Scientist: The site on this target poses a mixed chemical problem. Greasy side chains lie next to arginines, lysines, an acid and several polar groups, so a binder has to bury oil without stranding charge. The target is the small subunit of 3-isopropylmalate dehydratase, an enzyme of leucine biosynthesis, and the binder is a 78-residue minibinder.
Target sequence: MQKTIIGQVIVLGDNIDTDQIYPGRYLELVDPKEIGRHCLAGVDPEIAPNFKPGGIVVAGKNFGCGSSREHAAIALINMGASLVIAESFARIFFRNAINLGLPLVICQGISQKVKAGQTLEVDLDQGTVKIQETGEVLACERLGEHAAKILAAGGIKPLFRAQLGIKE
Starting binder sequence: MKEALERLMESMDRQINSDFSDDLKEAAHDAYDAALDLVLNPDISDEEKEKRIELHAKALEKYPTVEQFKIVIEMLKQ
What does each side bring?

Colleague: The target's greasy part includes I150, I156, L159, F160 and L164. Around it sit R91, R95, K157 and R161, with S68 and E70 further along. The binder lays two helices across this: M1, L5, M9 and L36 cover greasy surface, while E26, D30 and D33 face the arginines. Both the structures and the binding effects discussed here are inferred by computation; none has been observed in an experiment.

Scientist: Start in the middle of helix 2, where the binder's L36 sits against target H146, I150, L159 and F160. Hypothetically, would L36I make this binder worse at binding the target or better?

Colleague: Better, and by a large margin in the predictions. I36 keeps I150, L159 and F160, gives up H146 and picks up I156. Both side chains are greasy and equal in size, so the change is one of shape, perhaps a better fit. The contacts alone don't account for so large a gain. L36I joins the parent sequence.

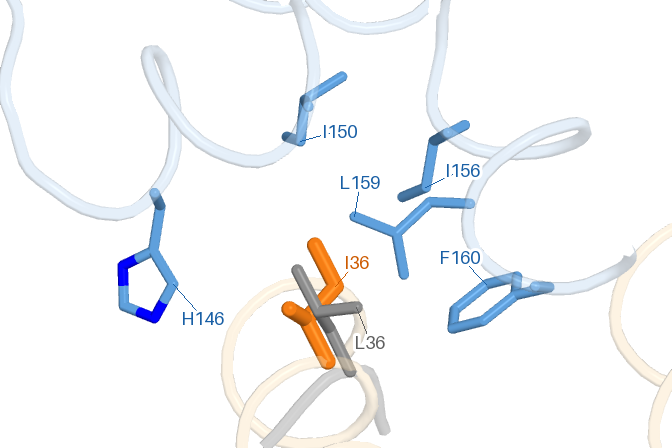
L36I, with the old side chain in gray, the new one in orange and target residues H146, I150, I156, L159 and F160 in blue. These views use one predicted model apiece and draw its polar contacts as dashes; the discussion ignores those that don't recur across predictions.

Scientist: The next step pairs M9R on helix 1 with L40D near the end of helix 2. M9 lies against target K157, F160 and R161, and L40 against Q163. Categorise M9R+L40D: affinity-enhancing, affinity-reducing, or affinity-neutral.

Colleague: Affinity-reducing, strongly so by prediction. The model no longer settles on a trustworthy pose, so there are no new contacts to read. One likely factor is that R9 would bring positive charge towards K157 and R161, which are positive already. The two mutations can't be separated, and neither is kept.

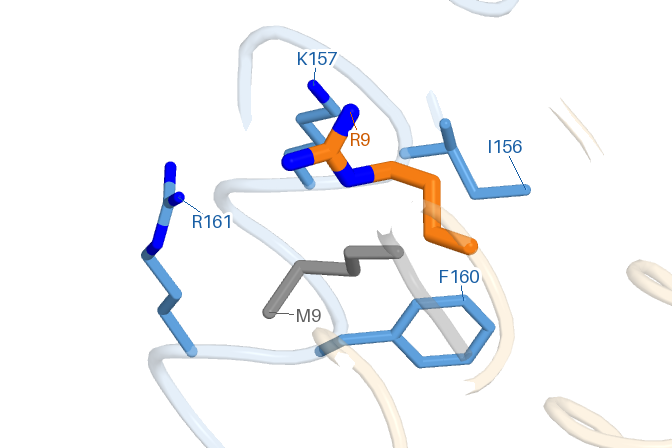
M9R, laid onto the earlier design's pose, with target residues I156, K157, F160 and R161.

Scientist: Now H29F+T65D. H29 is on helix 2, touching target R95 and hydrogen bonding to N96 and N99. T65 is in a loop with no lasting contact. Relative to the running best, is the H29F+T65D variant a tighter or a looser binder of the target?

Colleague: Tighter, as modelled. F29 gives up both hydrogen bonds but lies against I92 as well as R95. D65 touches the target no more than T65 did. The greasy contact with I92 may outweigh the lost polar ones, though nothing here tests H29F alone. Both mutations enter the parent sequence.

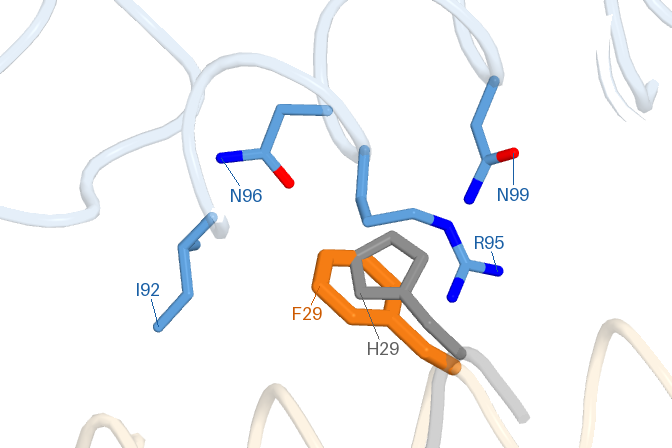
H29F, with target residues I92, R95, N96 and N99.

Scientist: Back to helix 2 for A35V+L40F. A35 sits against target F160, and L40 now has only a glancing contact with K149. quick q: does A35V+L40F make the binder bind the target better?

Colleague: No, it's predicted to bind far worse. V35 still meets F160, and F40 gains L159. Meanwhile, on helix 1, M12 loses K157, Q15 loses its hydrogen bond to E70 and I16 loses I74. That suggests helix 1 has shifted, but not which mutation is responsible. The parent sequence stays as it was.

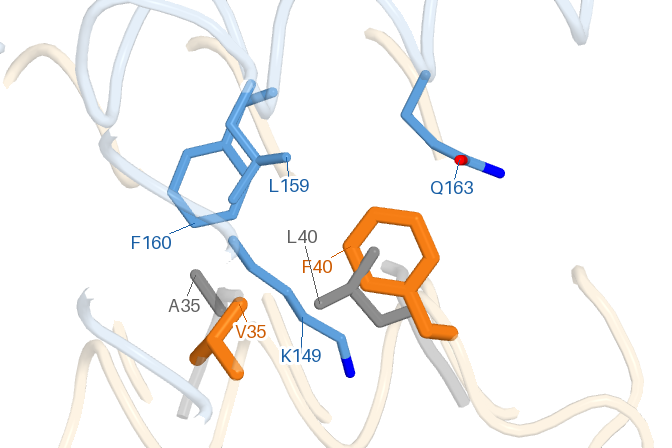
L40F and A35V, with target residues K149, L159, F160 and Q163.

Scientist: Then take A35V by itself. Could you give me your best estimate of whether A35V strengthens, weakens or preserves binding to the target?

Colleague: Weakens, by this computed estimate, and again by a lot. So A35V is harmful without any help from L40F. V35 keeps its contact with F160, but Q15 and K25 both lose their links to E70. Valine is bulkier than alanine, so the helix may have too little room here. A35 stays.

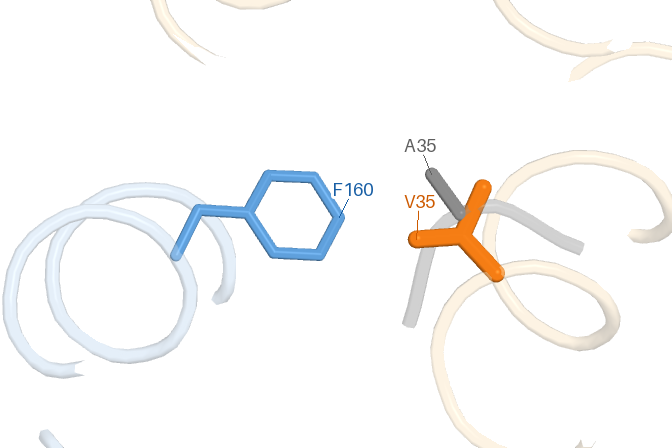
A35V, with target residue F160.

Scientist: Next is Q15F+F29H. Q15, on helix 1, hydrogen bonds to target E70, and F29 lies against I92 and R95. Is the Q15F+F29H variant worse at binding than the running best?

Colleague: Yes, much worse by prediction. F15 finds no steady partner, and the hydrogen bond to E70 goes. H29 recovers its bonds to N96 and N99 but leaves I92. A greasy ring can't replace glutamine's polar link to an acid, which may be part of the cost. The pair isn't split, and the parent sequence is unchanged.

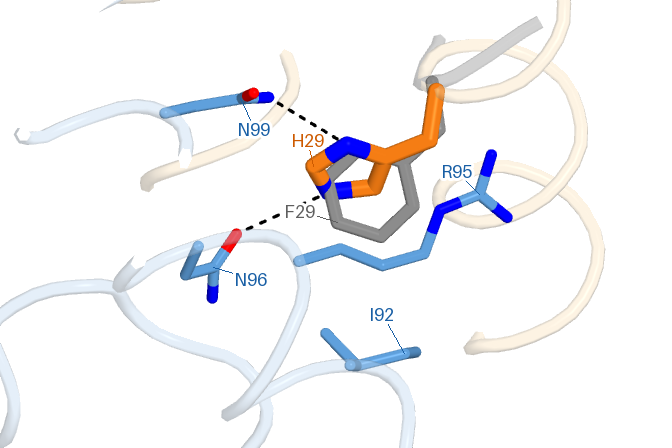
F29H, with target residues I92, R95, N96 and N99.

Scientist: What about F29L+D33L, both on helix 2? D33 makes a salt bridge with target R95 and a hydrogen bond to H146. Hypothetically, would F29L+D33L make this binder worse at binding the target or better?

Colleague: Worse, and the predicted drop is large. The model finds no pose it can trust. Leucine has no charge to offer R95, so losing D33 is a plausible cause, but F29L changed in the same step. Neither is carried forward.

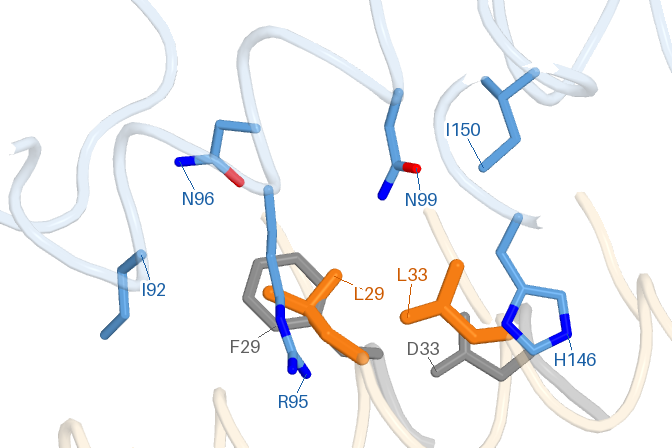
F29L and D33L, with target residues I92, R95, N96, N99, H146 and I150.

Scientist: L40F returns, this time with L5V. L5 is on helix 1, against target F160, Q163 and L164, while L40 still only grazes K149. Categorise L5V+L40F: affinity-enhancing, affinity-reducing, or affinity-neutral.

Colleague: Affinity-enhancing, in the model's view. V5 drops Q163 but keeps F160 and L164. F40 now reaches K149, L159 and Q163, and M1, K2 and E6 gain contacts around L164 and I166. The larger aromatic ring plausibly covers more surface, though the two mutations aren't tested apart. Both join the parent sequence.

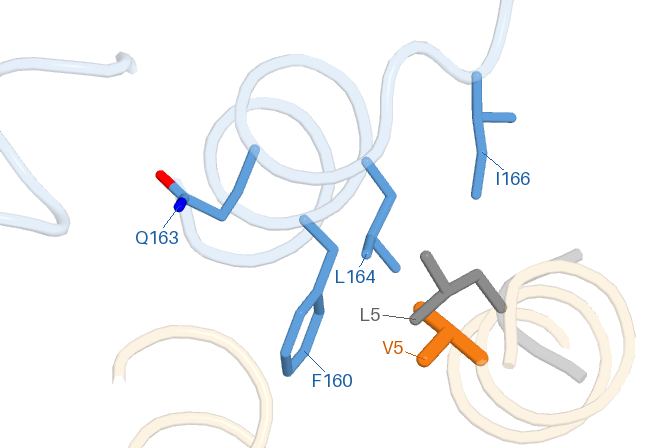
L5V, with target residues F160, Q163, L164 and I166.

Scientist: With those in place, consider M9H+I16A, both on helix 1. M9 covers target K157, F160 and R161, and I16 rests on E70. Relative to the running best, is the M9H+I16A variant a tighter or a looser binder of the target?

Colleague: Looser, according to the prediction. H9 keeps K157 and F160 but loses R161, and A16 still meets E70. Elsewhere M1, E6 and L8 each lose a contact. Both replacements are less greasy or smaller, which may thin the packing. The blame can't be divided, and M9 and I16 remain.

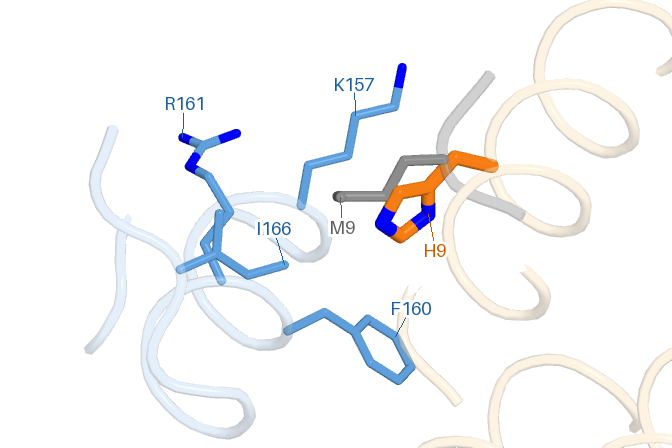
M9H, with target residues K157, F160, R161 and I166.

Scientist: Now E26D+A35V on helix 2. E26 lies along target R91 and I92 and pairs its charge with R91. quick q: does E26D+A35V make the binder bind the target better?

Colleague: No, it binds far worse in the predictions. D26 keeps the salt bridge to R91 but, being shorter, loses its packing against R91 and I92. V35 holds F160 as before. A35V was already costly alone in an earlier parent, so this step says little about E26D. Both are dropped.

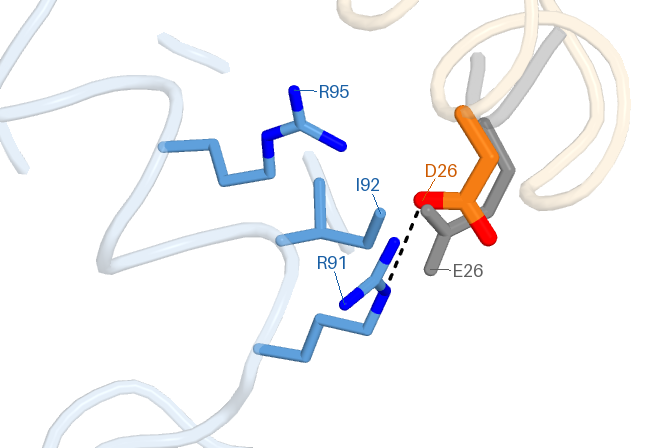
E26D, with target residues R91, I92 and R95.

Scientist: And V5W+K25N? V5 touches target F160 and L164. K25, on helix 2, hydrogen bonds to S68, including its backbone, and lies against S68 and I92. Could you give me your best estimate of whether V5W+K25N strengthens, weakens or preserves binding to the target?

Colleague: Weakens, by this modelled estimate, and severely. W5 adds Q163 to its contacts, yet M1, K2 and E6 lose theirs with L164 and I166. N25 keeps one hydrogen bond to S68 and loses the one to its backbone. The bulky tryptophan may crowd its neighbours, but K25N could also contribute. The parent sequence holds.

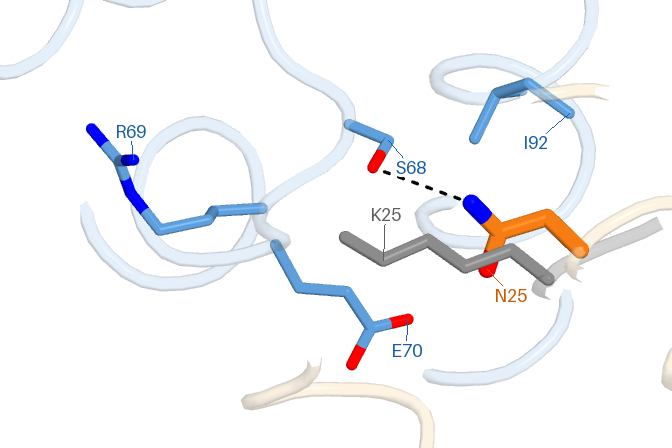
K25N, with target residues S68, R69, E70 and I92.

Scientist: Try F29H+D33E. F29 lies against target I92 and R95, and D33 pairs with R95 and touches H146. Is the F29H+D33E variant worse at binding than the running best?

Colleague: No, they're predicted to be comparable. H29 trades I92 for hydrogen bonds to N96 and N99. E33 keeps both the salt bridge to R95 and the contact with H146, as fits an acid with the same charge. With no gain, neither mutation is adopted.

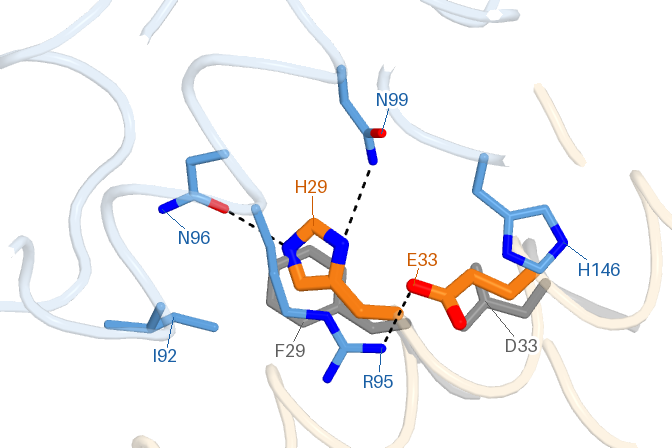
F29H and D33E, with target residues I92, R95, N96, N99 and H146.

Scientist: On helix 1, E6L+Q15Y. E6 sits against target I166, and Q15 now has only a weak contact with E70. Hypothetically, would E6L+Q15Y make this binder worse at binding the target or better?

Colleague: Worse, the predictions say. L6 still meets I166, Y15 has no steady partner, and N17 gains a hydrogen bond to E70. The contacts don't explain the loss, and they don't show which mutation causes it. E6 and Q15 stay.

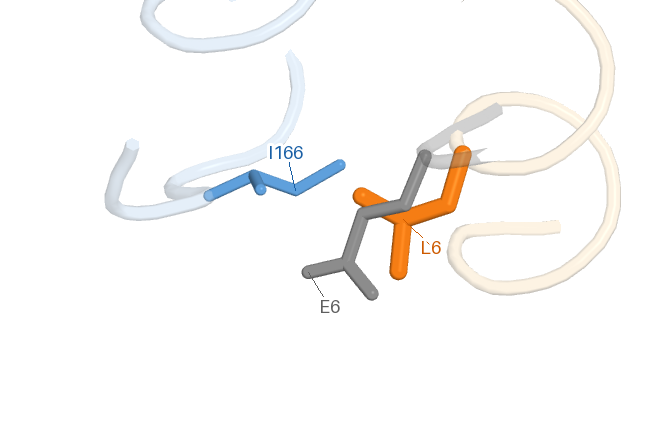
E6L, with target residue I166.

Scientist: K2I+E6D, then, also on helix 1. K2 lies against target L164 and I166, next to E6 on I166. Categorise K2I+E6D: affinity-enhancing, affinity-reducing, or affinity-neutral.

Colleague: Affinity-reducing, and strongly, by prediction. I2 keeps both of its contacts, while D6 hardly reaches I166, as its shorter side chain would suggest. That is a small change for such a large drop, so much of it goes unexplained. Neither mutation is kept.

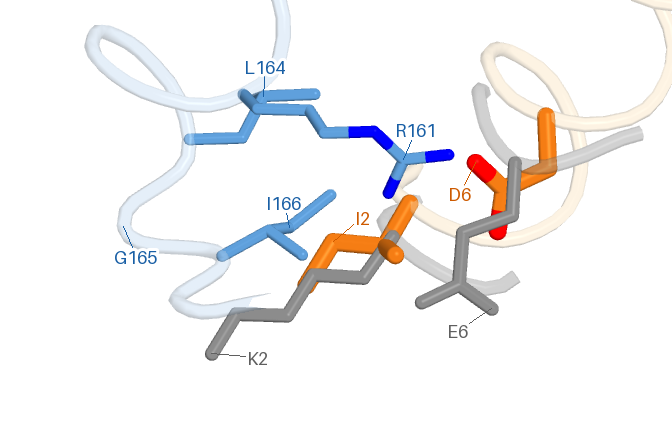
K2I and E6D, with target residues R161, L164, G165 and I166.

Scientist: E6L comes up again, now with M9Y. E6 still rests on target I166, and M9 on K157, F160 and R161. Relative to the running best, is the E6L+M9Y variant a tighter or a looser binder of the target?

Colleague: Looser, by a wide predicted margin. No reliable pose emerges, so the new contacts are unknown. Tyrosine is bulkier and more rigid than methionine and may not fit in its place, but E6L could share the fault. The parent sequence is unchanged.

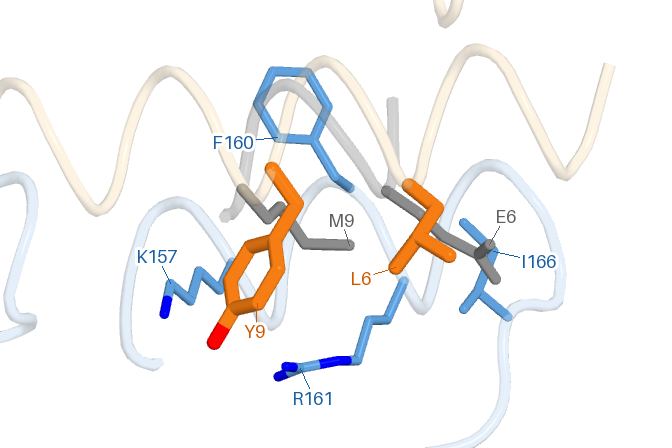
M9Y and E6L, laid onto the earlier design's pose, with target residues K157, F160, R161 and I166.

Scientist: And M1R+V5A, at the start of the chain? M1, in a loop, covers target L164, and V5 covers F160 and L164. quick q: does M1R+V5A make the binder bind the target better?

Colleague: No, it's predicted to bind worse. R1 keeps only a trace of L164. A5 loses F160 and just brushes L164 and I166, while M12 loses K157 and F160. Less greasy surface is probably buried, though the two mutations aren't separated. Both are rejected.

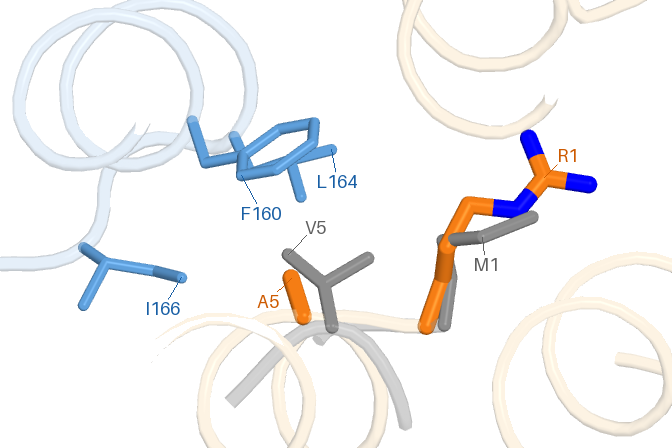
M1R and V5A, with target residues F160, L164 and I166.

Scientist: So which design stands at the end?

Colleague: The parent sequence carrying L36I, H29F, T65D, L5V and L40F, predicted to bind far better than the start.
Final binder sequence: MKEAVERLMESMDRQINSDFSDDLKEAAFDAYDAAIDLVFNPDISDEEKEKRIELHAKALEKYPDVEQFKIVIEMLKQ

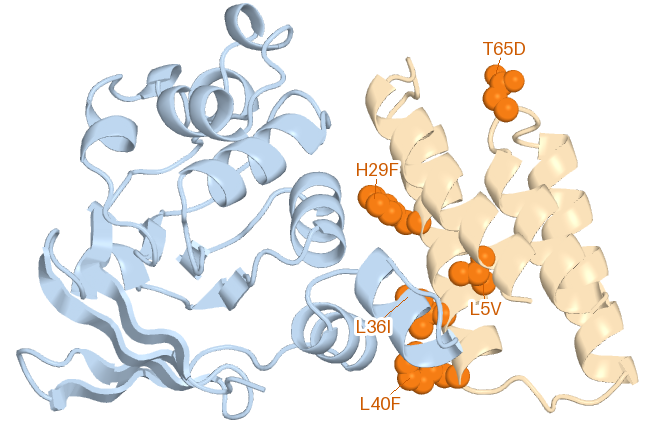
The whole complex, target in pale blue and binder in pale orange, with the side chains that differ from the start as orange spheres.

Scientist: What does this target want from a binder?

Colleague: The predictions favor a greasy core with charge at its edges. Isoleucine at 36 has the clearest support, since it was tested alone, and it meets target I150, I156, L159 and F160. Position 35 wants to stay small: valine lost every time, once by itself.

The rest comes from paired mutations, so hold it more loosely. Valine at 5 looks like a suitable middle size, as tryptophan and alanine both sat in losing pairs. Methionine at 9 outlasted arginine, histidine and tyrosine. Phenylalanine at 40 seems useful against K149, L159 and Q163, but it didn't rescue A35V.

At 29, phenylalanine and histidine may be nearly interchangeable, one using I92 and the other N96 and N99. Position 33 favors an acid facing R95, and K25 and E26 are worth keeping for S68 and R91. At 6 and 15, no replacement helped.

What to avoid is extra bulk at 35, positive charge beside K157 and R161, and greasy side chains in place of the acid that pairs with R95.